The target was a DUF7146 domain-containing protein from Pseudomonadota.

Target sequence: MAQRYLELRSLWPLSEGLRFHPRCPFRPKPWTSYHPALLIAVREGRQLKAVQRIFLDPATARYRMKLMLGRPGAGAWQGEGEGSDTLALAEGFETAAAFTRLNAIRCWASMGARRYAHPRLPDTLRRLILAGDDDAEGRRAVEFAETIYARPGLVIERSFPPGHNDWADVLESMR

Starting nanobody (VHH) sequence: DVQLQASGGGSVQAGGSLRLSCVASQNLDDDWGVGWYRQVPGSQRERVALIFLDRIKYAGSVEGRFTISRDNAKNSIYLQMNNLKPEDSAVYYCRALDLSSYWGQGTQVTVSS

Folding the sequences together gives this model.
């Protein structure tokens, strides 16, 4: 089911910072129900701060909802691949993973537009690519992040998805 | 919308001190970036200091002399300015930002030699 979710998005294989839970609890009052979910680790350094739970539809392998468990703080999904002095940053897990597949650059996900400037990035960075969504909220998040992350010795660039709202859409369009 | 009211400017001799205050019309929690900027006529507005979460940044020209702080219980942002120099003379603006940016009206600081 997680494999199919990722395959539908051209992201299979991918295991870095992910785990599948076949019966993840979902607790809207007054009851708890249990659903398959893809779990996305949100880390600050090596410390797990939170988990985004992507609840999956068993029939379609599409997501039904995404819910954060824990306090993400300055954490992020830290992407796949090796670290370097260049890092990209996207809002969502799928968008970040797609950016890496398309551009061969490690991409972290803030796991929310309001959190786009929250991740504590490595102090060793020399180049930061703001791979934001190409809509009004995404562009504002990029401007805020530029203000927050600016420092001597860091080049900040913007990279918006050509012809699409986000980088996940770009990757899917190439199937 | 957030409204910001800056105050505490004035005239001071070089080497003196001033404390700027900025009061917000609503509570600003730590998820807001808050800061002070300054502008000399004919120039672009420059960042003096910024707080976001546990991160505090200063312009190199003021580091060690200026201290930004915030008191969320009082909806207030402060700039303590010590060892003032004539080149610190400007209109000082407070700023609050999340996905949108809000500015105070500004307060004049004049440092005479």
């Amino acid at each position: 089911m997680a494999q199919r979710y990722l395959e539908l998005r051209s992201l299979w294989p991918l295991s870095e910072g992910l785990r599948f839970h076949p019966r993840c609890p979902f607790r809207p009052k007054p009851w708890t129900s249990y659903h398959p979910a893809l779990l996305i680790a949100v880390r600050e350094g090596r410390q797990l701060k939170a988990v985004q739970r992507i609840f999956l539809d068993p029939a379609t392998a599409r997501y039904r909802m995404k819910l954060m468990l824990g306090r993400p703080g300055a954490g992020a999904w830290q992407g796949e691949g090796e670290g370097s002095d260049t890092l990209a940053l996207a809002e969502g897990f799928e968008t970040a993973a797609a950016f890496t597949r398309l551009n061969a650059i490690r991409c972290w996900a803030s796991m929310g537009a309001r959190r786009y400037a929250h991740p504590r990035l490595p102090d060793t960075l020399r180049r930061l690519i703001l791979a934001g969504d190409d809509d009004a909220e995404g562009r504002r998040a990029v401007e805020f992040a530029e203000t927050i992350y600016a420092r001597p010795g860091l080049v900040i660039e913007r990279s918006f998805p050509p012809g699409h709202n986000d980088w996940a859409d770009v990757l899917e369009s190439m199937r | 919308d957030v409204q910001l009211q800056a105050s505490g400017g004035g005239s001071v001799q070089a080497g003196g001190s001033l404390r700027l205050s900025c009061v917000a019309s609503q509570n600003l929690d730590d998820d807001w970036g808050v800061g002070w900027y300054r502008q000399v006529p004919g120039s672009q507005r420059e960042r003096v200091a910024l707080i976001f979460l546990d991160r505090i940044k200063y312009a190199g020209s003021v580091e060690g002399r200026f201290t930004i702080s915030r008191d969320n219980a009082k909806n207030s942002i402060y700039l303590q300015m010590n060892n003032l120099k004539p080149e610190d003379s400007a209109v000082y603006y407070c700023r609050a930002l999340d996905l949108s940016s809000y500015w105070g009206q500004g307060t004049q600081v004049t440092v005479s030699s």

All structures and binding outcomes described here were computed, not measured.

The first mutant carried D to F at position 98, in the binder's CDR3 (numbering is sequential along each chain). The aspartate had only grazed target R114 and F144. Against the starting design, the mutant was predicted to lose on binding. It could not be placed reliably on the target, so no contacts explained the loss, although a bulky ring may have been hard to accommodate. D98 was retained.

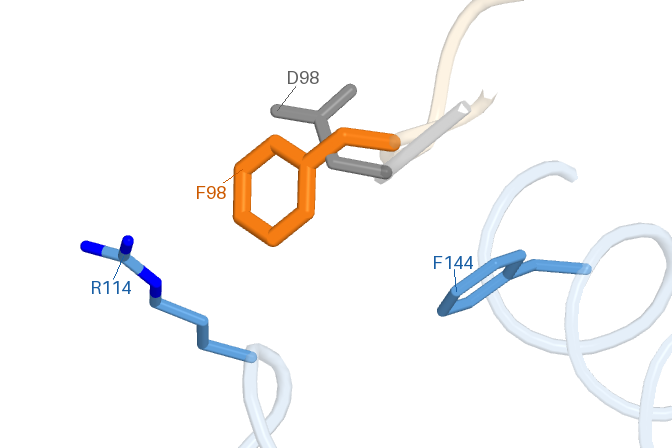
D to F at binder position 98, with the old side chain in gray, the new one in orange and target R114 and F144 in blue. Throughout, dashed lines are the polar contacts of just the one model drawn; the text follows the consensus of the predictions, so the two can differ.

L to R at position 97 replaced a CDR3 leucine that lay against target F144 and T147. Introducing it was predicted to raise binding, and the mutant became the best design so far. The arginine kept the contact with F144. Elsewhere, binder L50 and K57 gained packing against target F144 and I148, respectively, while binder L99 lost target A141. The benefit may have come from closer seating along this target helix, since the new charge formed no salt bridge.

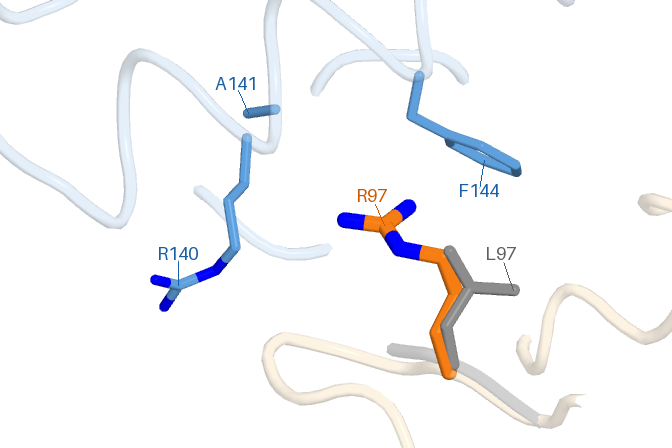
L to R at binder position 97, with the old binder laid onto the new pose and target R140, A141 and F144 drawn.

In CDR2, D to S at position 54 replaced an aspartate that formed a salt bridge with target R120. Predicted binding suffered relative to the best design so far. The serine found no stable partner, suggesting that a short, neutral side chain could not stand in for the charge pair. D54 was kept.

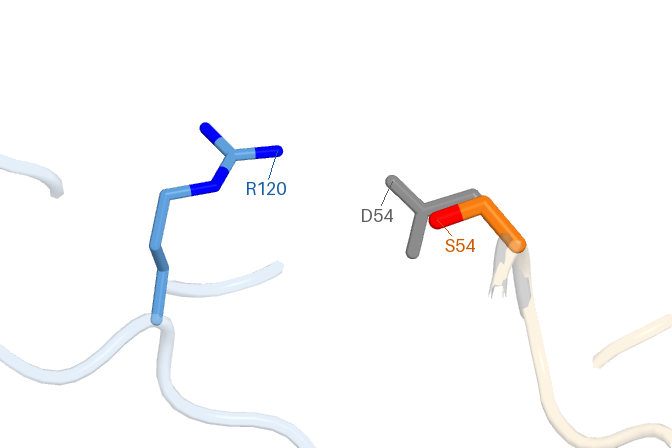
D to S at binder position 54, shown with target R120.

F to Y at position 52 added a hydroxyl to a CDR2 ring that sat among target A117, H118, F144 and I148. The substitution left the modelled hold on the target looser than that of the best design so far, and was dropped. The tyrosine kept the same neighbors and added a hydrogen bond to H118, so the contacts did not explain the loss. Partly burying a hydroxyl may have cost more than the bond returned.

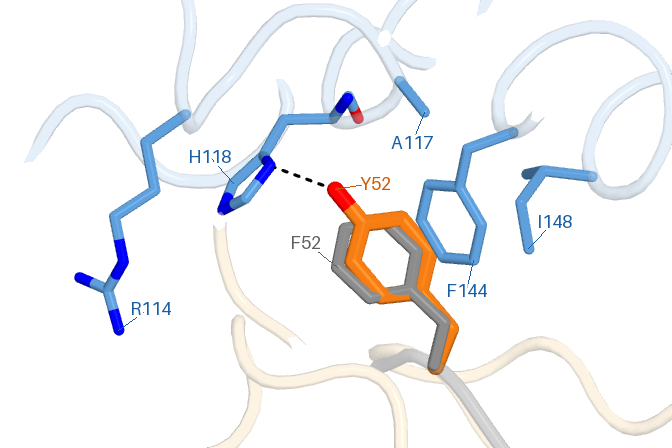
F to Y at binder position 52, shown with target R114, A117, H118, F144 and I148.

In CDR1, D to Y at position 31 replaced an aspartate that was hydrogen-bonded to target H118. Against the best design so far, the mutant was predicted to lose heavily on binding. No dependable model of the complex emerged, leaving it unclear whether the missing carboxylate or the added bulk was responsible. D31 stayed.

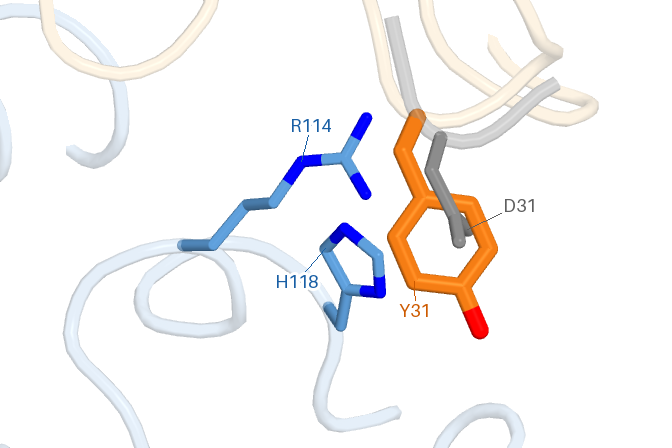
D to Y at binder position 31, shown with target R114 and H118.

G to W at position 33, also in CDR1, replaced a glycine that made only marginal contact with target F144. Introducing it was expected to strengthen binding, and it was carried forward with R97. The tryptophan rested against target F144 and I148 and hydrogen-bonded to the backbone of A117, probably filling hydrophobic space that glycine had left empty. Binder D30 gained a salt bridge with target R71, and binder R47 traded packing on target T147 for a hydrogen bond to its backbone. Binder F52 exchanged target A117 for G73, and binder D31 lost its earlier hydrogen bond to target H118.

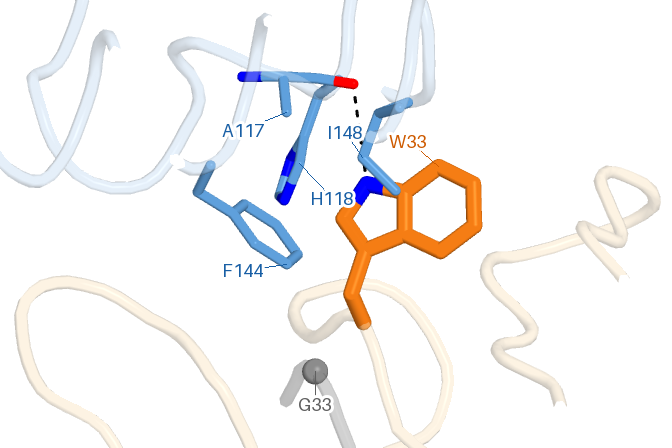
G to W at binder position 33, shown with target A117, H118, F144 and I148.

L to R at position 99 replaced a CDR3 leucine lying against target A113, R114 and E137. Computed binding fell below that of the best design so far, and L99 was retained. The arginine formed a salt bridge with E137 but also lay against the positively charged R114. Binder D98 gained packing on target R114, while binder R95 lost target F144. Charge repulsion or a poorer fit of the longer side chain may have outweighed the new bridge.

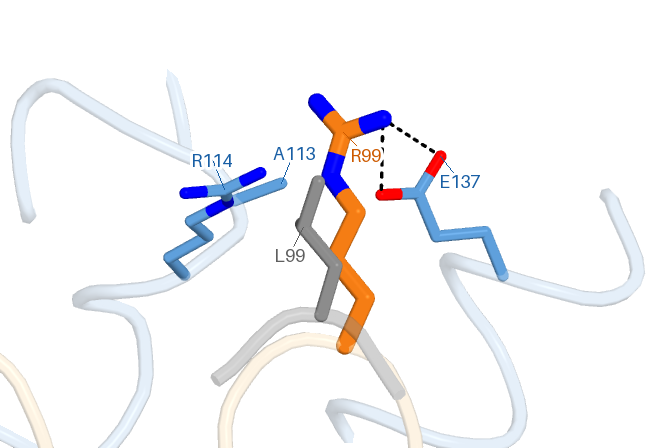
L to R at binder position 99, shown with target A113, R114 and E137.

R to Y at position 97 replaced the arginine introduced earlier, which by then touched target F144 and hydrogen-bonded to the backbone of target R140. The substitution left the predicted hold tighter, and this mutant, with W33 and Y97, became the best design so far. The tyrosine stayed against F144 without the hydrogen bond, while binder L53 and D98 gained packing on target A74 and R114, respectively. A rigid aromatic ring probably suited the phenylalanine surface better than a flexible, charged chain.

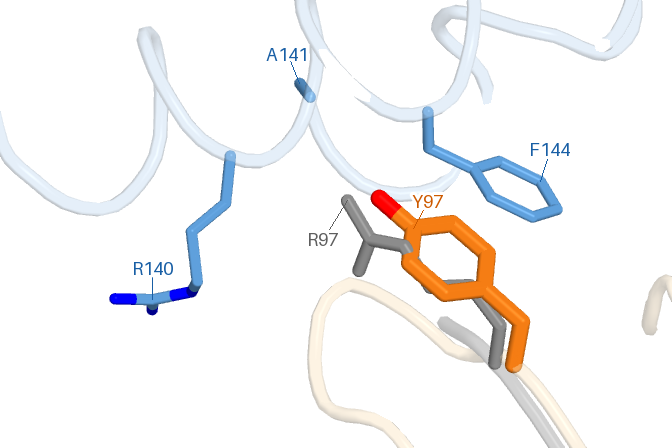
R to Y at binder position 97, shown with target R140, A141 and F144.

L to P at position 53 replaced a CDR2 leucine that rested on target loop residues G73 and A74. Modelled binding suffered severely, and the substitution was discarded. The proline made no lasting contact. Binder W33 lost its hydrogen bond to target A117, merely touching it instead, and binder D54 lost its salt bridge with target R120. New salt bridges from binder D29 and D31 to target R114 did not compensate. Proline's constrained backbone may have distorted CDR2 and shifted the binder on the target.

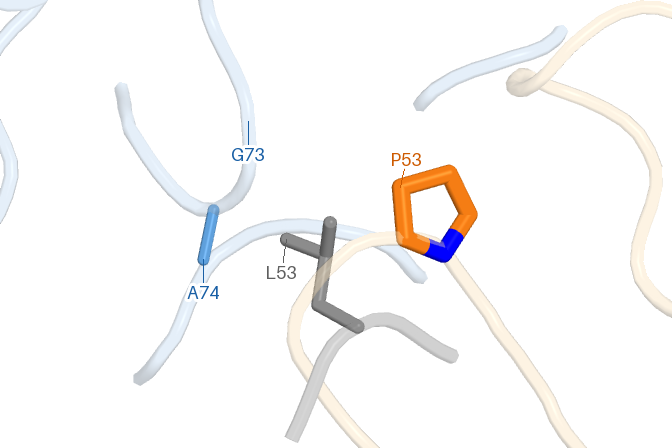
L to P at binder position 53, shown with target G73 and A74.

L to S at position 53 replaced the same leucine beside target G73 and A74. Against the best design so far, the mutant was predicted to roughly tie on binding, and L53 stayed. The serine had no persistent contact either. Hydrogen bonds appeared between binder R55 and the backbone of target A117, and between the backbone of binder L99 and target R140, while binder K57 lost its packing on target I148. The leucine's contacts thus seemed dispensable, which pointed to backbone geometry as the problem with proline.

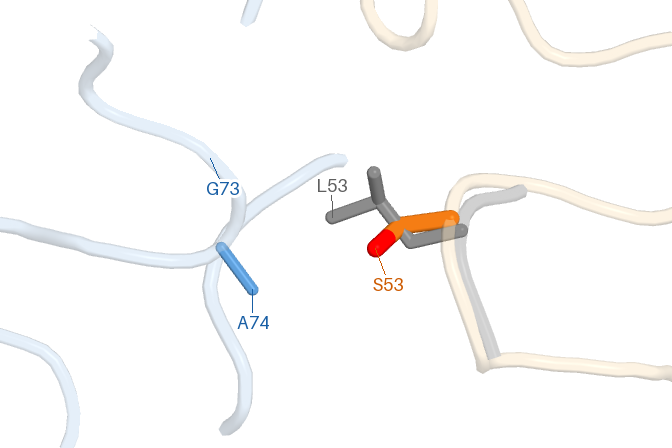
L to S at binder position 53, shown with target G73 and A74.

L to I at position 99 moved the branch point of a side chain that now touched target A113, R114, E137 and A141. Introducing it was expected to leave binding essentially intact. The isoleucine kept these neighbors except A141, suggesting that this contact mattered little. The substitution was not carried forward.

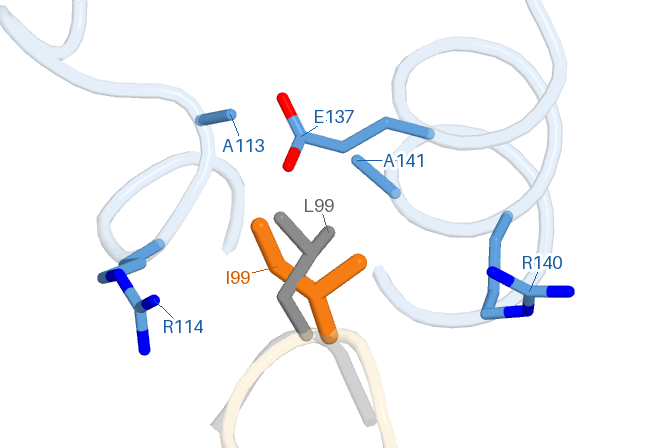
L to I at binder position 99, shown with target A113, R114, E137, R140 and A141.

L to H at position 99 put an imidazole ring where the leucine met target A113, R114, E137 and A141. Predicted binding declined relative to the best design so far, which remained unchanged. The histidine touched the same residues as the isoleucine had, so the contacts did not account for the difference. Its flat, polar ring may have fitted less well, with no hydrogen bond to offset its burial.

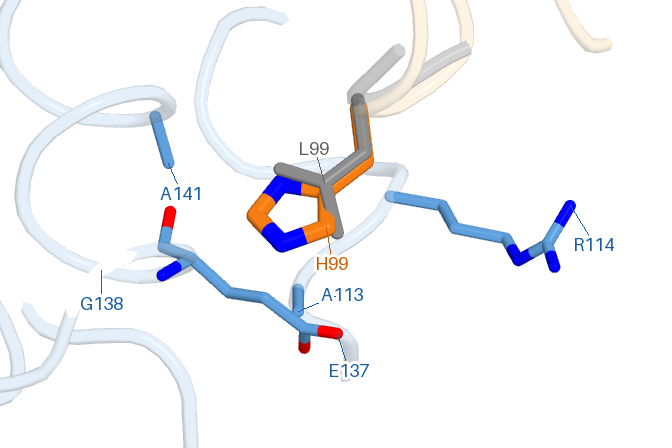
L to H at binder position 99, shown with target A113, R114, E137, G138 and A141.

K to S at position 57 shortened a CDR2 residue that lay against target I148 and hydrogen-bonded to the backbones of I148 and A150. The computed hold on the target stayed about as it was, and K57 was kept. The serine only brushed target T147 and I148. Binder R47 lost its hydrogen bond to the T147 backbone, while binder R55 gained one to the backbone of target A117. The lysine's bonds either contributed little or were offset by this rearrangement.

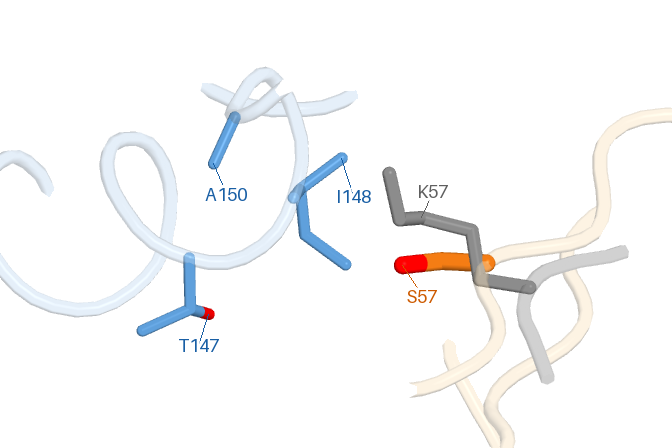
K to S at binder position 57, shown with target T147, I148 and A150.

D to S at position 98 replaced an aspartate that by this stage lay against target R114 and formed a salt bridge with it. Against the best design so far, the prediction was an approximate tie on binding, and D98 remained. The serine scarcely reached R114. The salt bridge therefore appeared to add little, as is common when water competes for both charges.

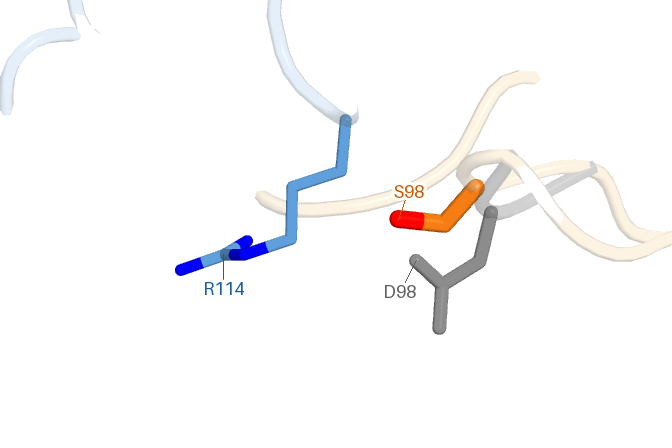
D to S at binder position 98, shown with target R114.

L to N at position 99 placed a polar side chain of similar size where the leucine contacted target A113, R114, E137 and A141. Introducing it was predicted to leave binding about the same, and it was not adopted. The asparagine touched R114 and A141 and hydrogen-bonded to the backbones of E137 and A141, while its own backbone bonded to target R140. Binder D98 lost its packing on R114. The hydrogen bonds plausibly made up for the reduced hydrophobic contact.

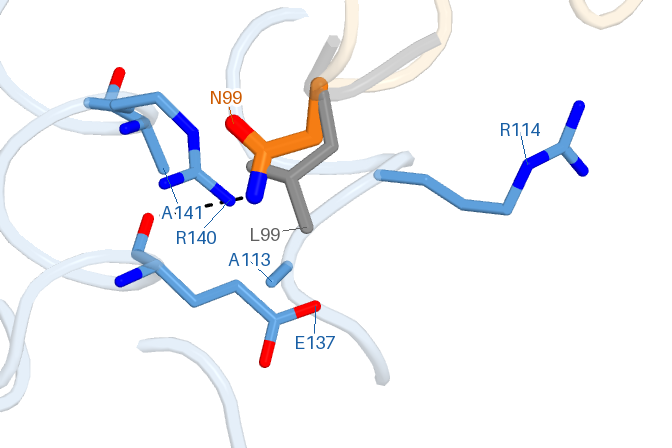
L to N at binder position 99, shown with target A113, R114, E137, R140 and A141.

D to Y at position 98 exchanged the aspartate paired with target R114 for an aromatic residue. This left the modelled hold looser than that of the best design so far, and D98 was again retained. The tyrosine lay against R114 without a salt bridge. Binder R55 gained a hydrogen bond to the backbone of target A117, and binder L53 lost target A74. Because serine had been tolerated here and phenylalanine, in the starting design, had not, ring bulk was a likelier cause than the loss of charge.

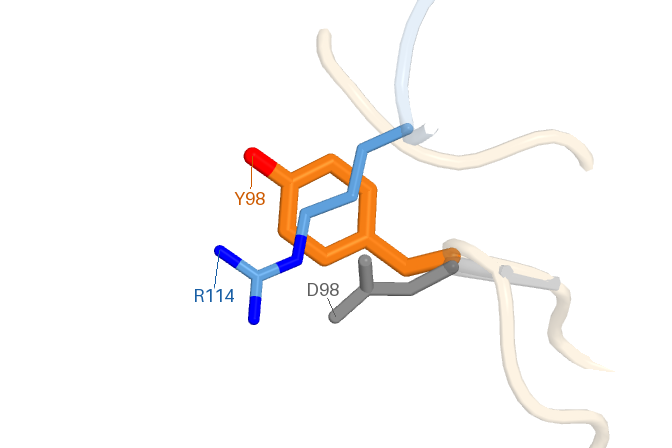
D to Y at binder position 98, shown with target R114.

W to A at position 33 removed the indole that lay on target F144 and I148 and hydrogen-bonded to the backbone of A117. Predicted binding suffered greatly, and W33 was kept. The alanine reached only F144. Binder D31 and F52 regained some earlier contacts, but binder R47 lost its bond to target T147, and binder F52 and L53 lost target A74 and G73, respectively. Together with the glycine comparison, this suggested that a small residue could not fill the site.

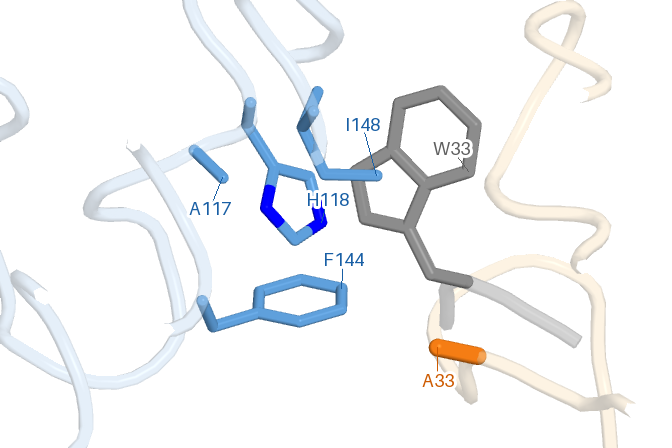
W to A at binder position 33, shown with target A117, H118, F144 and I148.

R to W at position 95 replaced a CDR3 arginine that rested against target F144. Against the best design so far, the mutant was expected to come out about level on binding, and R95 stayed. The tryptophan also lay on F144, and binder Y97 and L99 gained backbone-mediated hydrogen bonds with target R140. Binder F52 lost target A74, and binder K57 lost its bond to target A150. These gains and losses may have cancelled.

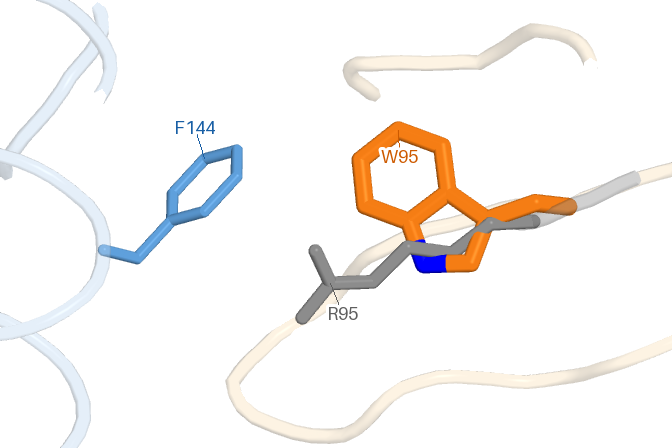
R to W at binder position 95, shown with target F144.

The best design overall carried G to W at position 33 and L to Y at position 97, the latter reached by way of arginine. It was predicted to bind far better than the starting design, and its interface was modelled with confidence.

Final sequence: DVQLQASGGGSVQAGGSLRLSCVASQNLDDDWWVGWYRQVPGSQRERVALIFLDRIKYAGSVEGRFTISRDNAKNSIYLQMNNLKPEDSAVYYCRAYDLSSYWGQGTQVTVSS

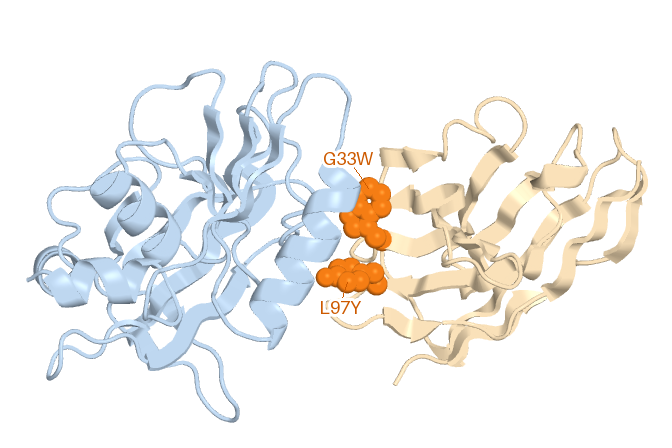
The whole final complex, with the target in pale blue, the binder in pale orange and the substituted side chains W33 and Y97 as orange spheres.

Taken together, the predictions favored aromatic coverage of the target helix bearing F144 and I148. Tryptophan at binder position 33 covered both residues and bonded to the backbone of target A117, whereas glycine and alanine fell short. At binder position 97, beside F144, tyrosine surpassed arginine, which surpassed leucine, although a further aromatic at position 95 added no clear benefit. Around target H118 and R120, the predictions favored keeping binder F52 free of a hydroxyl, D54 as a salt-bridge partner, and aspartate over tyrosine at position 31.

Other binder positions were more permissive: 53, 57 and 98 each accepted serine, and 99 accepted the medium-sized, uncharged leucine, isoleucine or asparagine. The predictions argued against aromatic rings at 98 and against arginine or histidine at 99, and most strongly against tyrosine at 31, alanine in place of tryptophan at 33, and proline at 53.